Mutating a nanobody against a YbjN domain-containing protein

Target, a YbjN domain-containing protein from a Thermoprotei archaeon: METLQIRKVIEQHLDSLKLEYKHDPERRLFYVNIIGKDRKKLPIMVSYSKNWVKVFIYLMNEKKVPEYVDRAIFYRLLLEENFYTSGATYSMTENGSILAEKEIDTMSALDLRIFRNCIRAVLYAARYFYKEILKI

Starting nanobody, numbered sequentially along the chain: QVKLEESGGGLVQAGRSLRLSCAASEHILSKYNVGWFRQAPGKERESVAVIYTRVNETSYADSVKGRFTISRDNAKKTLYLQMNSLKPEDTAVYYCAAIEGYSSTNISWGQGTQVTVSS

In silico complex, binder last:
């Protein structure tokens, strides 16, 4: 699917979900502002390409994990959560940024229900990370 | 309310052993990450051993690996630190800690117990 076509579909989906967004066409990236029940902002990002659509959110950098925390044990915790988490995955970039993310093929992203559930999965993982893993 | 009370400290010869206990209020040992920290005079408080309750894993400071063992008894609501082959460098105030989650903001401390290792 051409990137212009998938961009237009994502715009239609975000409008249908009544979600406010900004779009950076050079980076092929949507910035979607979602406000939870507790009025906390959860800045979801949606990147798109010919073959893949990725929904993700930046959670924290690993340098912010307290020094006394054994890093191997912390990474194991995130891997165990990935086993139990429906849909979204915790991941880490080379620079140590921890994300919650879900990537689906572009054809699946044409279905509004699948797209919405992708956003819901990432939001759930983000809230779980703050509330249940960090306890903040 | 989280309450932690250490016991078992004292003066001990190098090479000998000592066992610290931490009495915990409520169900601290089943809910929190729990551990032992120590602070020598003029030094920062440092981690000695931590049990990560959710994943049931344990970590030790490099300086105590193979000599110290952390354990817990949930029925007795007690956290233990078995300290073998003690060295003068182990001299410090030892603190029991209950840590909620993986952030630095939710640590509850005991009052501390002095361990002094003579050569």
């Amino acid at each position: 699917m051409e990137t212009l076509q998938i961009r237009k579909v994502i715009e239609q989906h975000l409008d249908s979900l009544k979600l406010e967004y900004k779009h950076d066409p050079e980076r092929r990236l949507f910035y979607v502002n979602i406000i939870g029940k507790d009025r906390k902002k959860l800045p979801i990002m949606v990147s798109y390409s010919k073959n893949w659509v990725k929904v993700f959110i930046y959670l924290m950098n690993e340098k912010k994990v307290p020094e006394y925390v054994d890093r191997a044990i912390f990474y194991r915790l995130l891997l165990e959560e990935n086993f139990y988490t429906s849909g979204a995955t915790y991941s880490m970039t080379e620079n140590g940024s921890i994300l919650a993310e879900k990537e689906i093929d572009t054809m699946s992203a044409l279905d509004l229900r699948i797209f919405r559930n992708c956003i819901r999965a990432v939001l759930y993982a983000a809230r779980y990370f703050y509330k249940e893993i960090l306890k903040i | 309310q989280v309450k932690l009370e250490e016991s078992g400290g004292g003066l001990v010869q190098a090479g000998r052993s000592l066992r610290l206990s931490c009495a915990a209020s409520e169900h601290i040992l089943s809910k929190y990450n729990v551990g032992w920290f120590r602070q020598a005079p003029g030094k920062e408080r440092e981690s000695v051993a931590v049990i990560y309750t959710r994943v049931n894993e344990t970590s030790y400071a490099d300086s105590v690996k193979g000599r110290f063992t952390i354990s817990r008894d949930n029925a007795k609501k007690t956290l233990y630190l078995q300290m073998n082959s003690l060295k003068p460098e182990d001299t410090a105030v030892y603190y029991c800690a209950a840590i909620e989650g993986y952030s630095s903001t939710n640590i509850s401390w005991g009052q501390g117990t002095q361990v002094t290792v003579s050569s």

All structures and binding effects described here are computed predictions, and none has been measured.

1. Is the nanobody's G101→Y variant going to bind the target worse? Prediction: Yes, far worse. In the starting design, this CDR3 glycine only grazes target Y68, I133, L134 and K135. With tyrosine there, the binder cannot be placed reliably on the target, which may mean that the loop lies too close to the surface to admit a ring. The starting design remains the parent sequence.

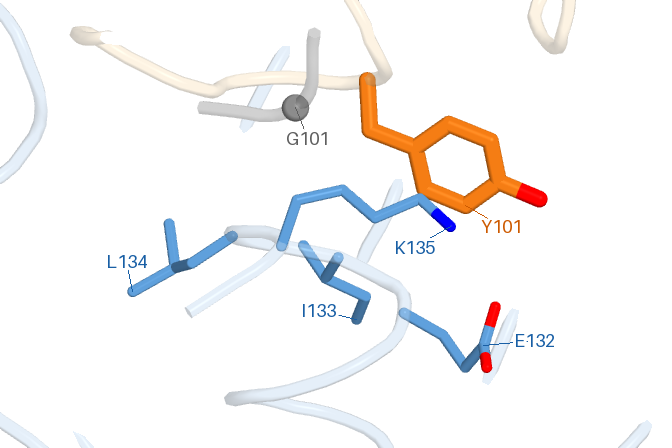
G101→Y beside target E132, I133, L134 and K135, with the old residue in gray, the new one in orange and the target's residues in blue. These views use one predicted model apiece and draw its polar contacts as dashes; a bond that most other predictions lack is treated as absent in the text.

2. Do E57→M and Y102→F together improve affinity for the target? Prediction: Yes, affinity improves. In CDR2, M57 gives up the glutamate's salt bridge to target R76 but still rests against that residue and I73. In CDR3, F102 keeps the tyrosine's contacts with a hydrophobic patch of target V69, F74, L77 and I133, including the backbone hydrogen bond to I133. Binder S103 gains a backbone hydrogen bond to target Y68, while binder Y52 loses contact with target V69. Less polar side chains may suit these greasy surroundings, though this variant cannot separate the two mutations. Both enter the parent sequence.

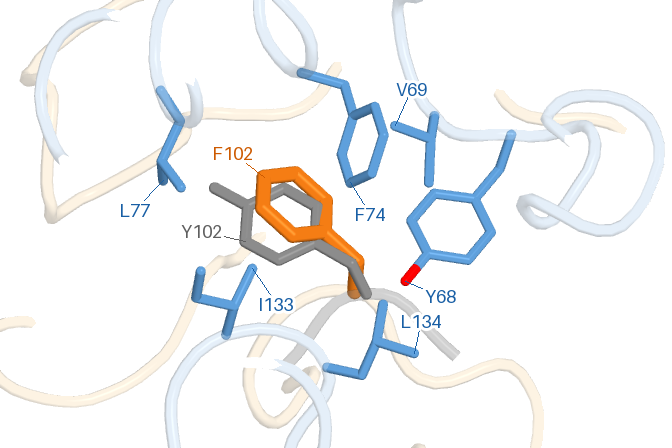
Y102→F among target Y68, V69, F74, L77, I133 and L134.

3. Which better describes the M57→Y variant: a stronger binder than the parent sequence, or a weaker one? Prediction: A much weaker one. Methionine touches target I73 and R76, whereas tyrosine reaches only I73, and a new hydrogen bond from binder S59 to target D70 does not compensate. A flexible chain probably follows this face of the target helix better than a rigid ring can. M57 stays.

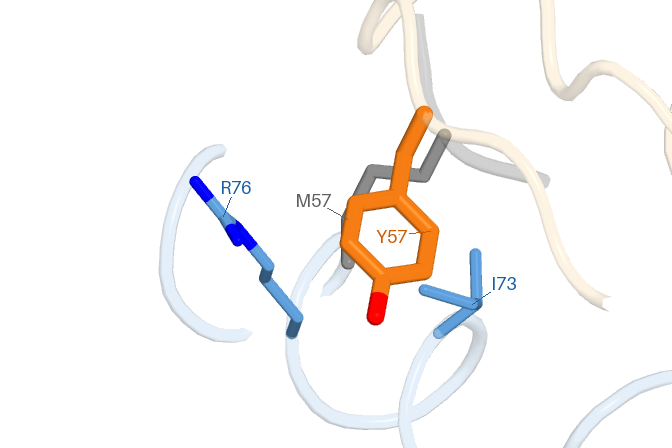
M57→Y next to target I73 and R76.

4. Do Y52→G and S103→A damage binding to the target? Prediction: They do; binding suffers greatly. In the parent sequence, Y52 of CDR2 hydrogen-bonds to the backbone of target Y68 and D70 and lies against D70 and I73, while S103 of CDR3 bonds through its backbone to target Y68. The variant has no dependable binding geometry. Losing the tyrosine is the likelier cause, since alanine can still make backbone bonds, but neither mutation is tested alone. Neither is kept.

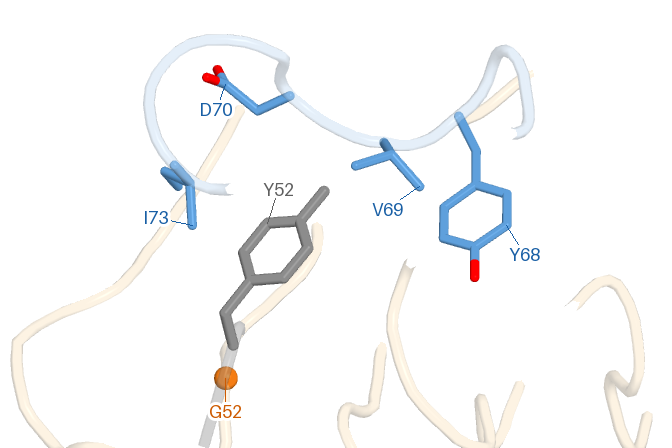
Y52→G, with the variant laid onto the earlier design's pose, near target Y68, V69, D70 and I73.

5. After I99→M, how well does this binder bind? Prediction: Probably better than before. Both side chains at this CDR3 position touch target Y68, but with methionine, binder V50 and I107 also close in on that residue. Binder Y52 regains target V69, although binder S103 loses its bond to target Y68. The unbranched methionine may let the exposed tyrosine settle into a fuller hydrophobic cradle. M99 joins the parent sequence.

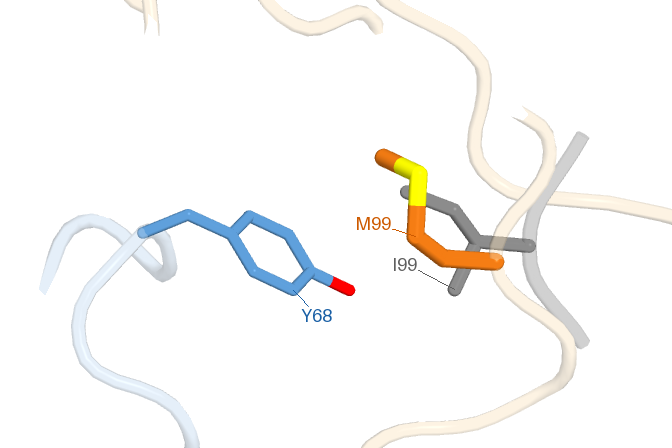
I99→M beside target Y68.

6. Is the variant with L29→S and Y52→W going to bind the target worse? Prediction: Yes, worse. Position 29, in CDR1, makes no lasting target contact with either side chain. W52 spreads over target Y68, V69, D70 and I73 but lacks the tyrosine's hydrogen bonds to the target backbone, and binder V50 parts from target Y68. Binder F102 and S103 pick up contacts with target L134, and S103 also with target Y68, yet these apparently do not repay the losses. The parent sequence is unchanged.

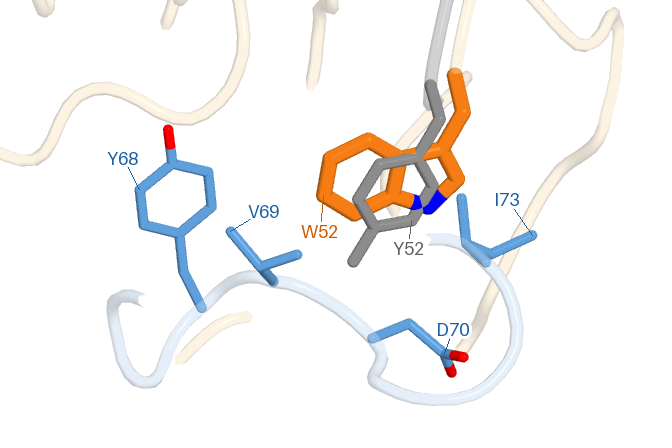
Y52→W with target Y68, V69, D70 and I73.

7. Do Y52→D and S104→D improve this binder's affinity? Prediction: No, affinity drops sharply. No trustworthy bound arrangement emerges, so there are no new contacts to inspect. Aspartate at 52 removes the ring lying against target V69, D70 and I73 and could be repelled by D70. S104, in CDR3, only brushes target P66 in the parent sequence, but its new charge may contribute too. Both mutations are dropped.

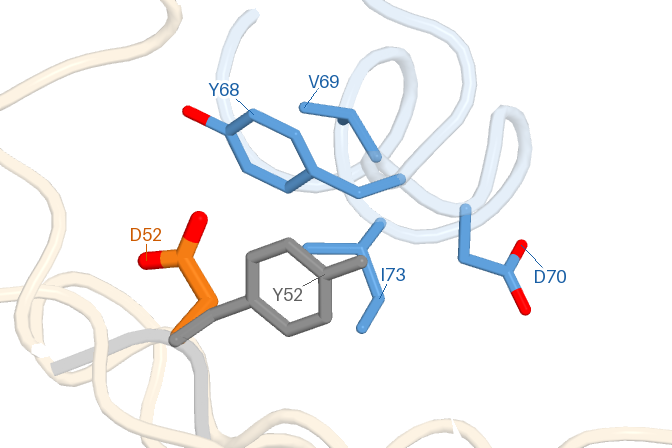
Y52→D near target Y68, V69, D70 and I73.

8. Is the G101→S variant a stronger binder than the parent sequence, or a weaker one? Prediction: A weaker one. Where glycine makes only glancing contact, serine meets target K135 and forms a backbone hydrogen bond to target Y68. Other contacts appear as well, but binder R54 loses target L77 and its salt bridge to E81, and binder Y52 no longer rests against target D70. Even a small side chain here seems to shift the binder at the expense of CDR2. G101 stays.

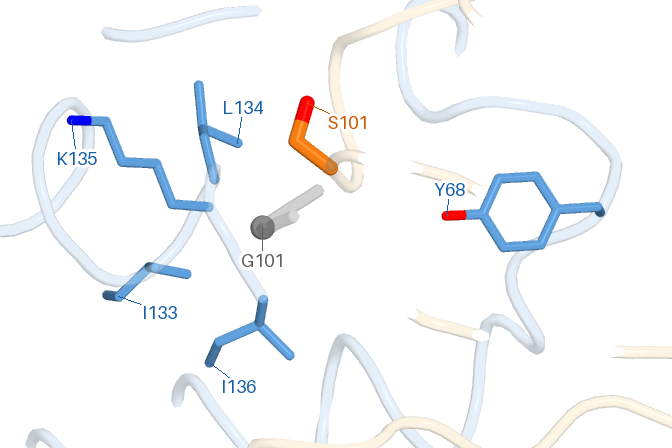
G101→S among target Y68, I133, L134, K135 and I136.

9. Do Y52→L and F102→W harm binding? Prediction: They do; binding suffers severely. L52 still touches target V69 and I73 but cannot make the tyrosine's hydrogen bonds. W102 leaves target L77 and the backbone bond to I133, reaching instead to P66, L134 and I136. Binder R54 loses target L77, E81 and Y128 and forms a salt bridge with E132. The larger ring may draw the binder toward the end of the target chain, though either mutation could account for the decline. Neither is carried forward.

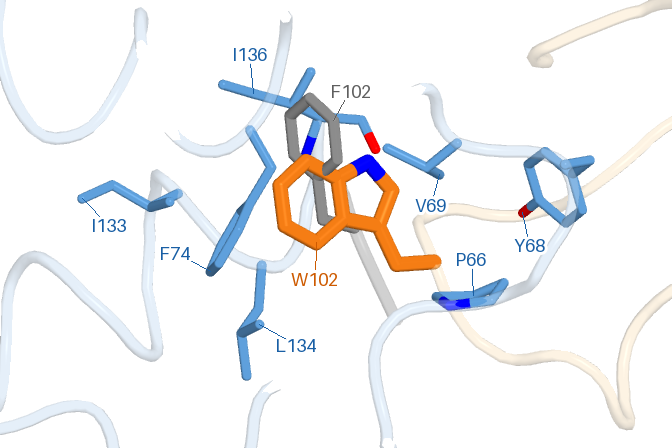
F102→W among target P66, Y68, V69, F74, I133, L134 and I136.

10. After Y52→W alone, how well does the nanobody bind? Prediction: Probably less well than before. Tryptophan contacts target Y68, V69 and I73, but the hydrogen bonds to the backbone of Y68 and D70 disappear, and binder V50 again loses target Y68. This mutation is therefore unfavorable even without L29→S. The likely reason is that this target loop offers backbone partners for a well-placed hydroxyl, which extra ring surface cannot replace. Y52 stays.

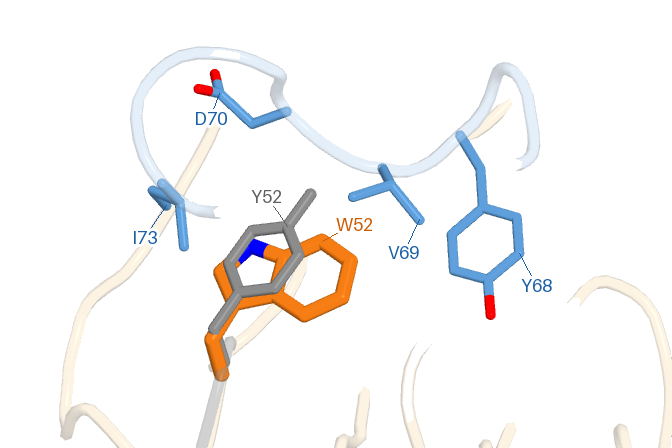
Y52→W beside target Y68, V69, D70 and I73.

11. Will the variant with T53→N and G101→S bind the target worse? Prediction: Yes, much worse. S101 again adds contacts with target Y68 and K135, but binder E100 now loses target K135, and binder F102 loses both its packing and its backbone bond with target I133. The drop exceeds that of G101→S alone, suggesting that T53→N adds to the harm. Neither residue at this CDR2 position steadily touches the target, so direct contacts do not explain its part. Both mutations are set aside.

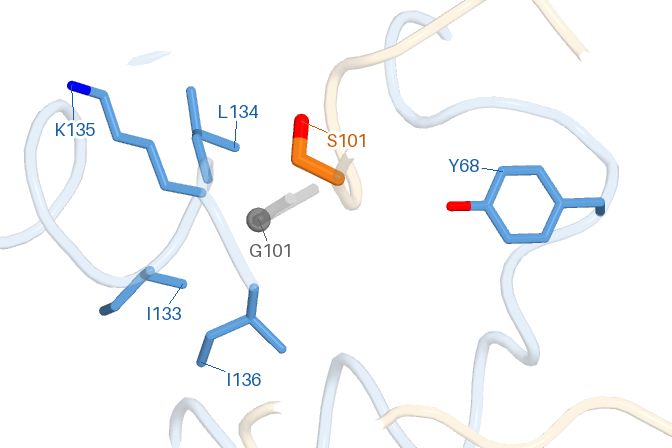
G101→S near target Y68, I133, L134, K135 and I136.

12. Does F102→L improve affinity for the target? Prediction: No, affinity drops. Leucine keeps target V69 and F74 but trades L77 and I133 for L134 and I136, and its backbone bond moves from I133 to L134. Binder R54 also exchanges its salt bridge to target E81 for one to E132. A six-membered aromatic ring seems to fill this patch in a way that holds both binder loops in register. F102 stays.

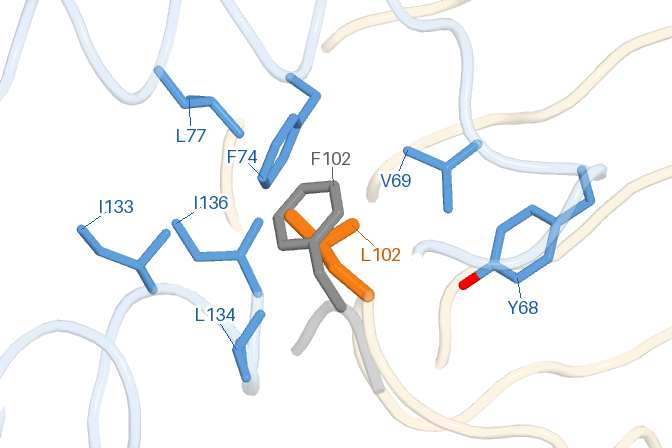
F102→L among target Y68, V69, F74, L77, I133, L134 and I136.

13. Which describes the F102→Y variant: a stronger binder than the parent sequence, or a weaker one? Prediction: Neither; it binds about equally well. Tyrosine makes the same contacts with target V69, F74, L77 and I133, including the backbone bond. The hydroxyl appears to matter little, which points to E57→M as the main source of the gain in variant 2, although M99 is now present too. The parent sequence keeps F102.

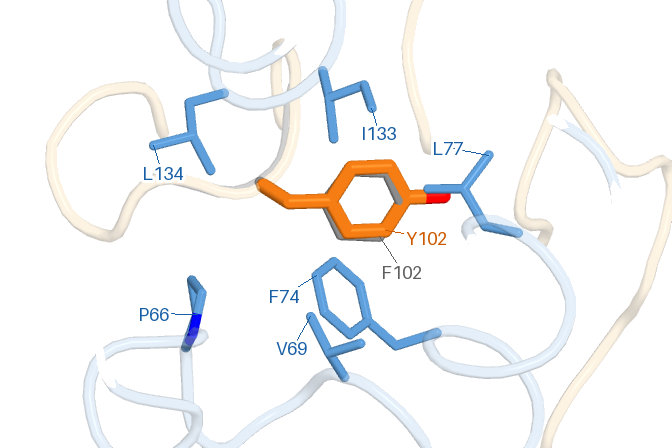
F102→Y among target P66, V69, F74, L77, I133 and L134.

14. Does combining Y52→W with G101→S damage binding? Prediction: It does; binding suffers heavily. W52 again forfeits the bonds to the backbone of target Y68 and D70. S101 lies against target L134 and K135 more closely than glycine does and bonds to the L134 backbone, while binder F102 loses its packing with target I133 and binder V50 loses target Y68. Each mutation is unfavorable alone, and their costs appear to accumulate. Neither is kept.

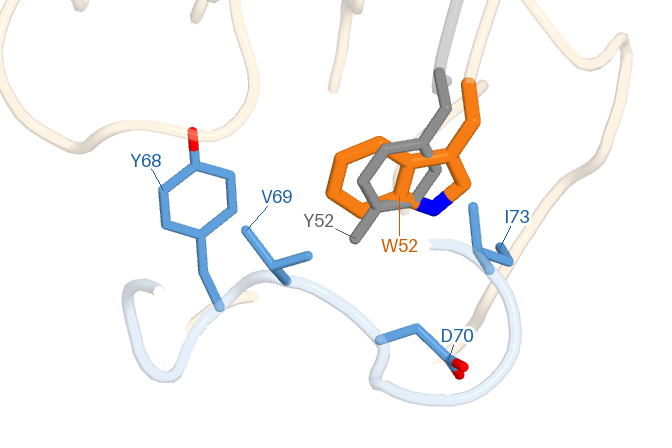
Y52→W next to target Y68, V69, D70 and I73.

15. After Y52→W and S59→L, how well does this binder bind? Prediction: Probably less well than before. In CDR2, L59 keeps the serine's contact with target D70 and adds I73, while binder V55 gains target I73 and E80. However, W52 lacks the tyrosine's hydrogen bonds, binder V50 and F102 lose their packing with target Y68 and I133 respectively, and binder E44 approaches the like-charged target E67. The added packing does not appear to offset these costs, and the parent sequence stands.

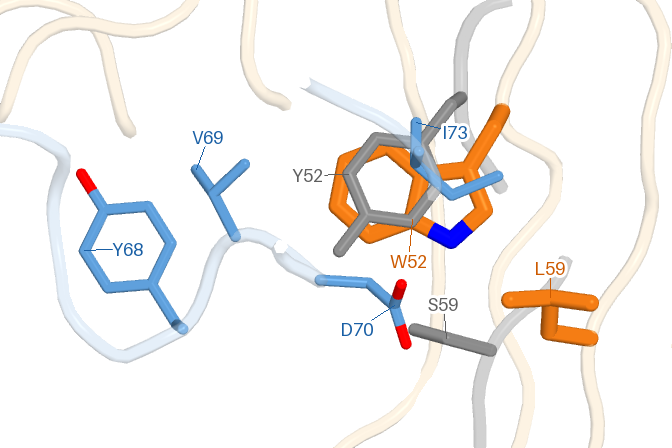
Y52→W and S59→L with target Y68, V69, D70 and I73.

The best design overall is variant 5, which carries E57→M, I99→M and Y102→F. It is predicted to bind far better than the starting nanobody, and its interface is modelled with moderate confidence.

Final sequence: QVKLEESGGGLVQAGRSLRLSCAASEHILSKYNVGWFRQAPGKERESVAVIYTRVNMTSYADSVKGRFTISRDNAKKTLYLQMNSLKPEDTAVYYCAAMEGFSSTNISWGQGTQVTVSS

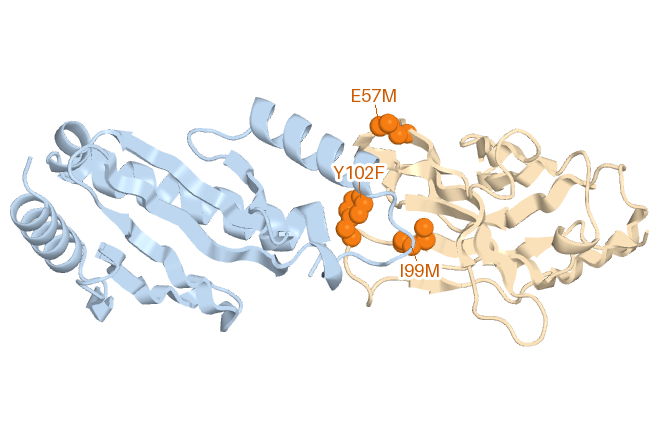
The whole final complex, with the target in pale blue, the binder in pale orange and the side chains that differ from the start as orange spheres.

The predictions favor a binder that grips the target's Y68–D70 loop and covers the neighboring hydrophobic patch. At binder position 52 they favor tyrosine, which combines ring packing with hydrogen bonds to the loop's backbone. At 102, phenylalanine or tyrosine fits against target V69, F74, L77 and I133 while keeping the backbone bond to I133. Flexible, nonpolar methionine is preferred at 99, where it surrounds target Y68 along with binder F37, S47, V50 and I107, and probably at 57, against target I73 and R76. Glycine is the best residue tried at 101. Binder R54 is never mutated, but several variants predicted to be weaker lose its salt bridge to target E81, so that pairing looks worth preserving.

The predictions argue against replacing Y52, adding a side chain at 101, or placing tyrosine at 57 or leucine at 102. Tryptophan at 102 is also suspect, though it is tested only alongside another mutation. On this target, extra contacts are not expected to help when they displace the existing anchors.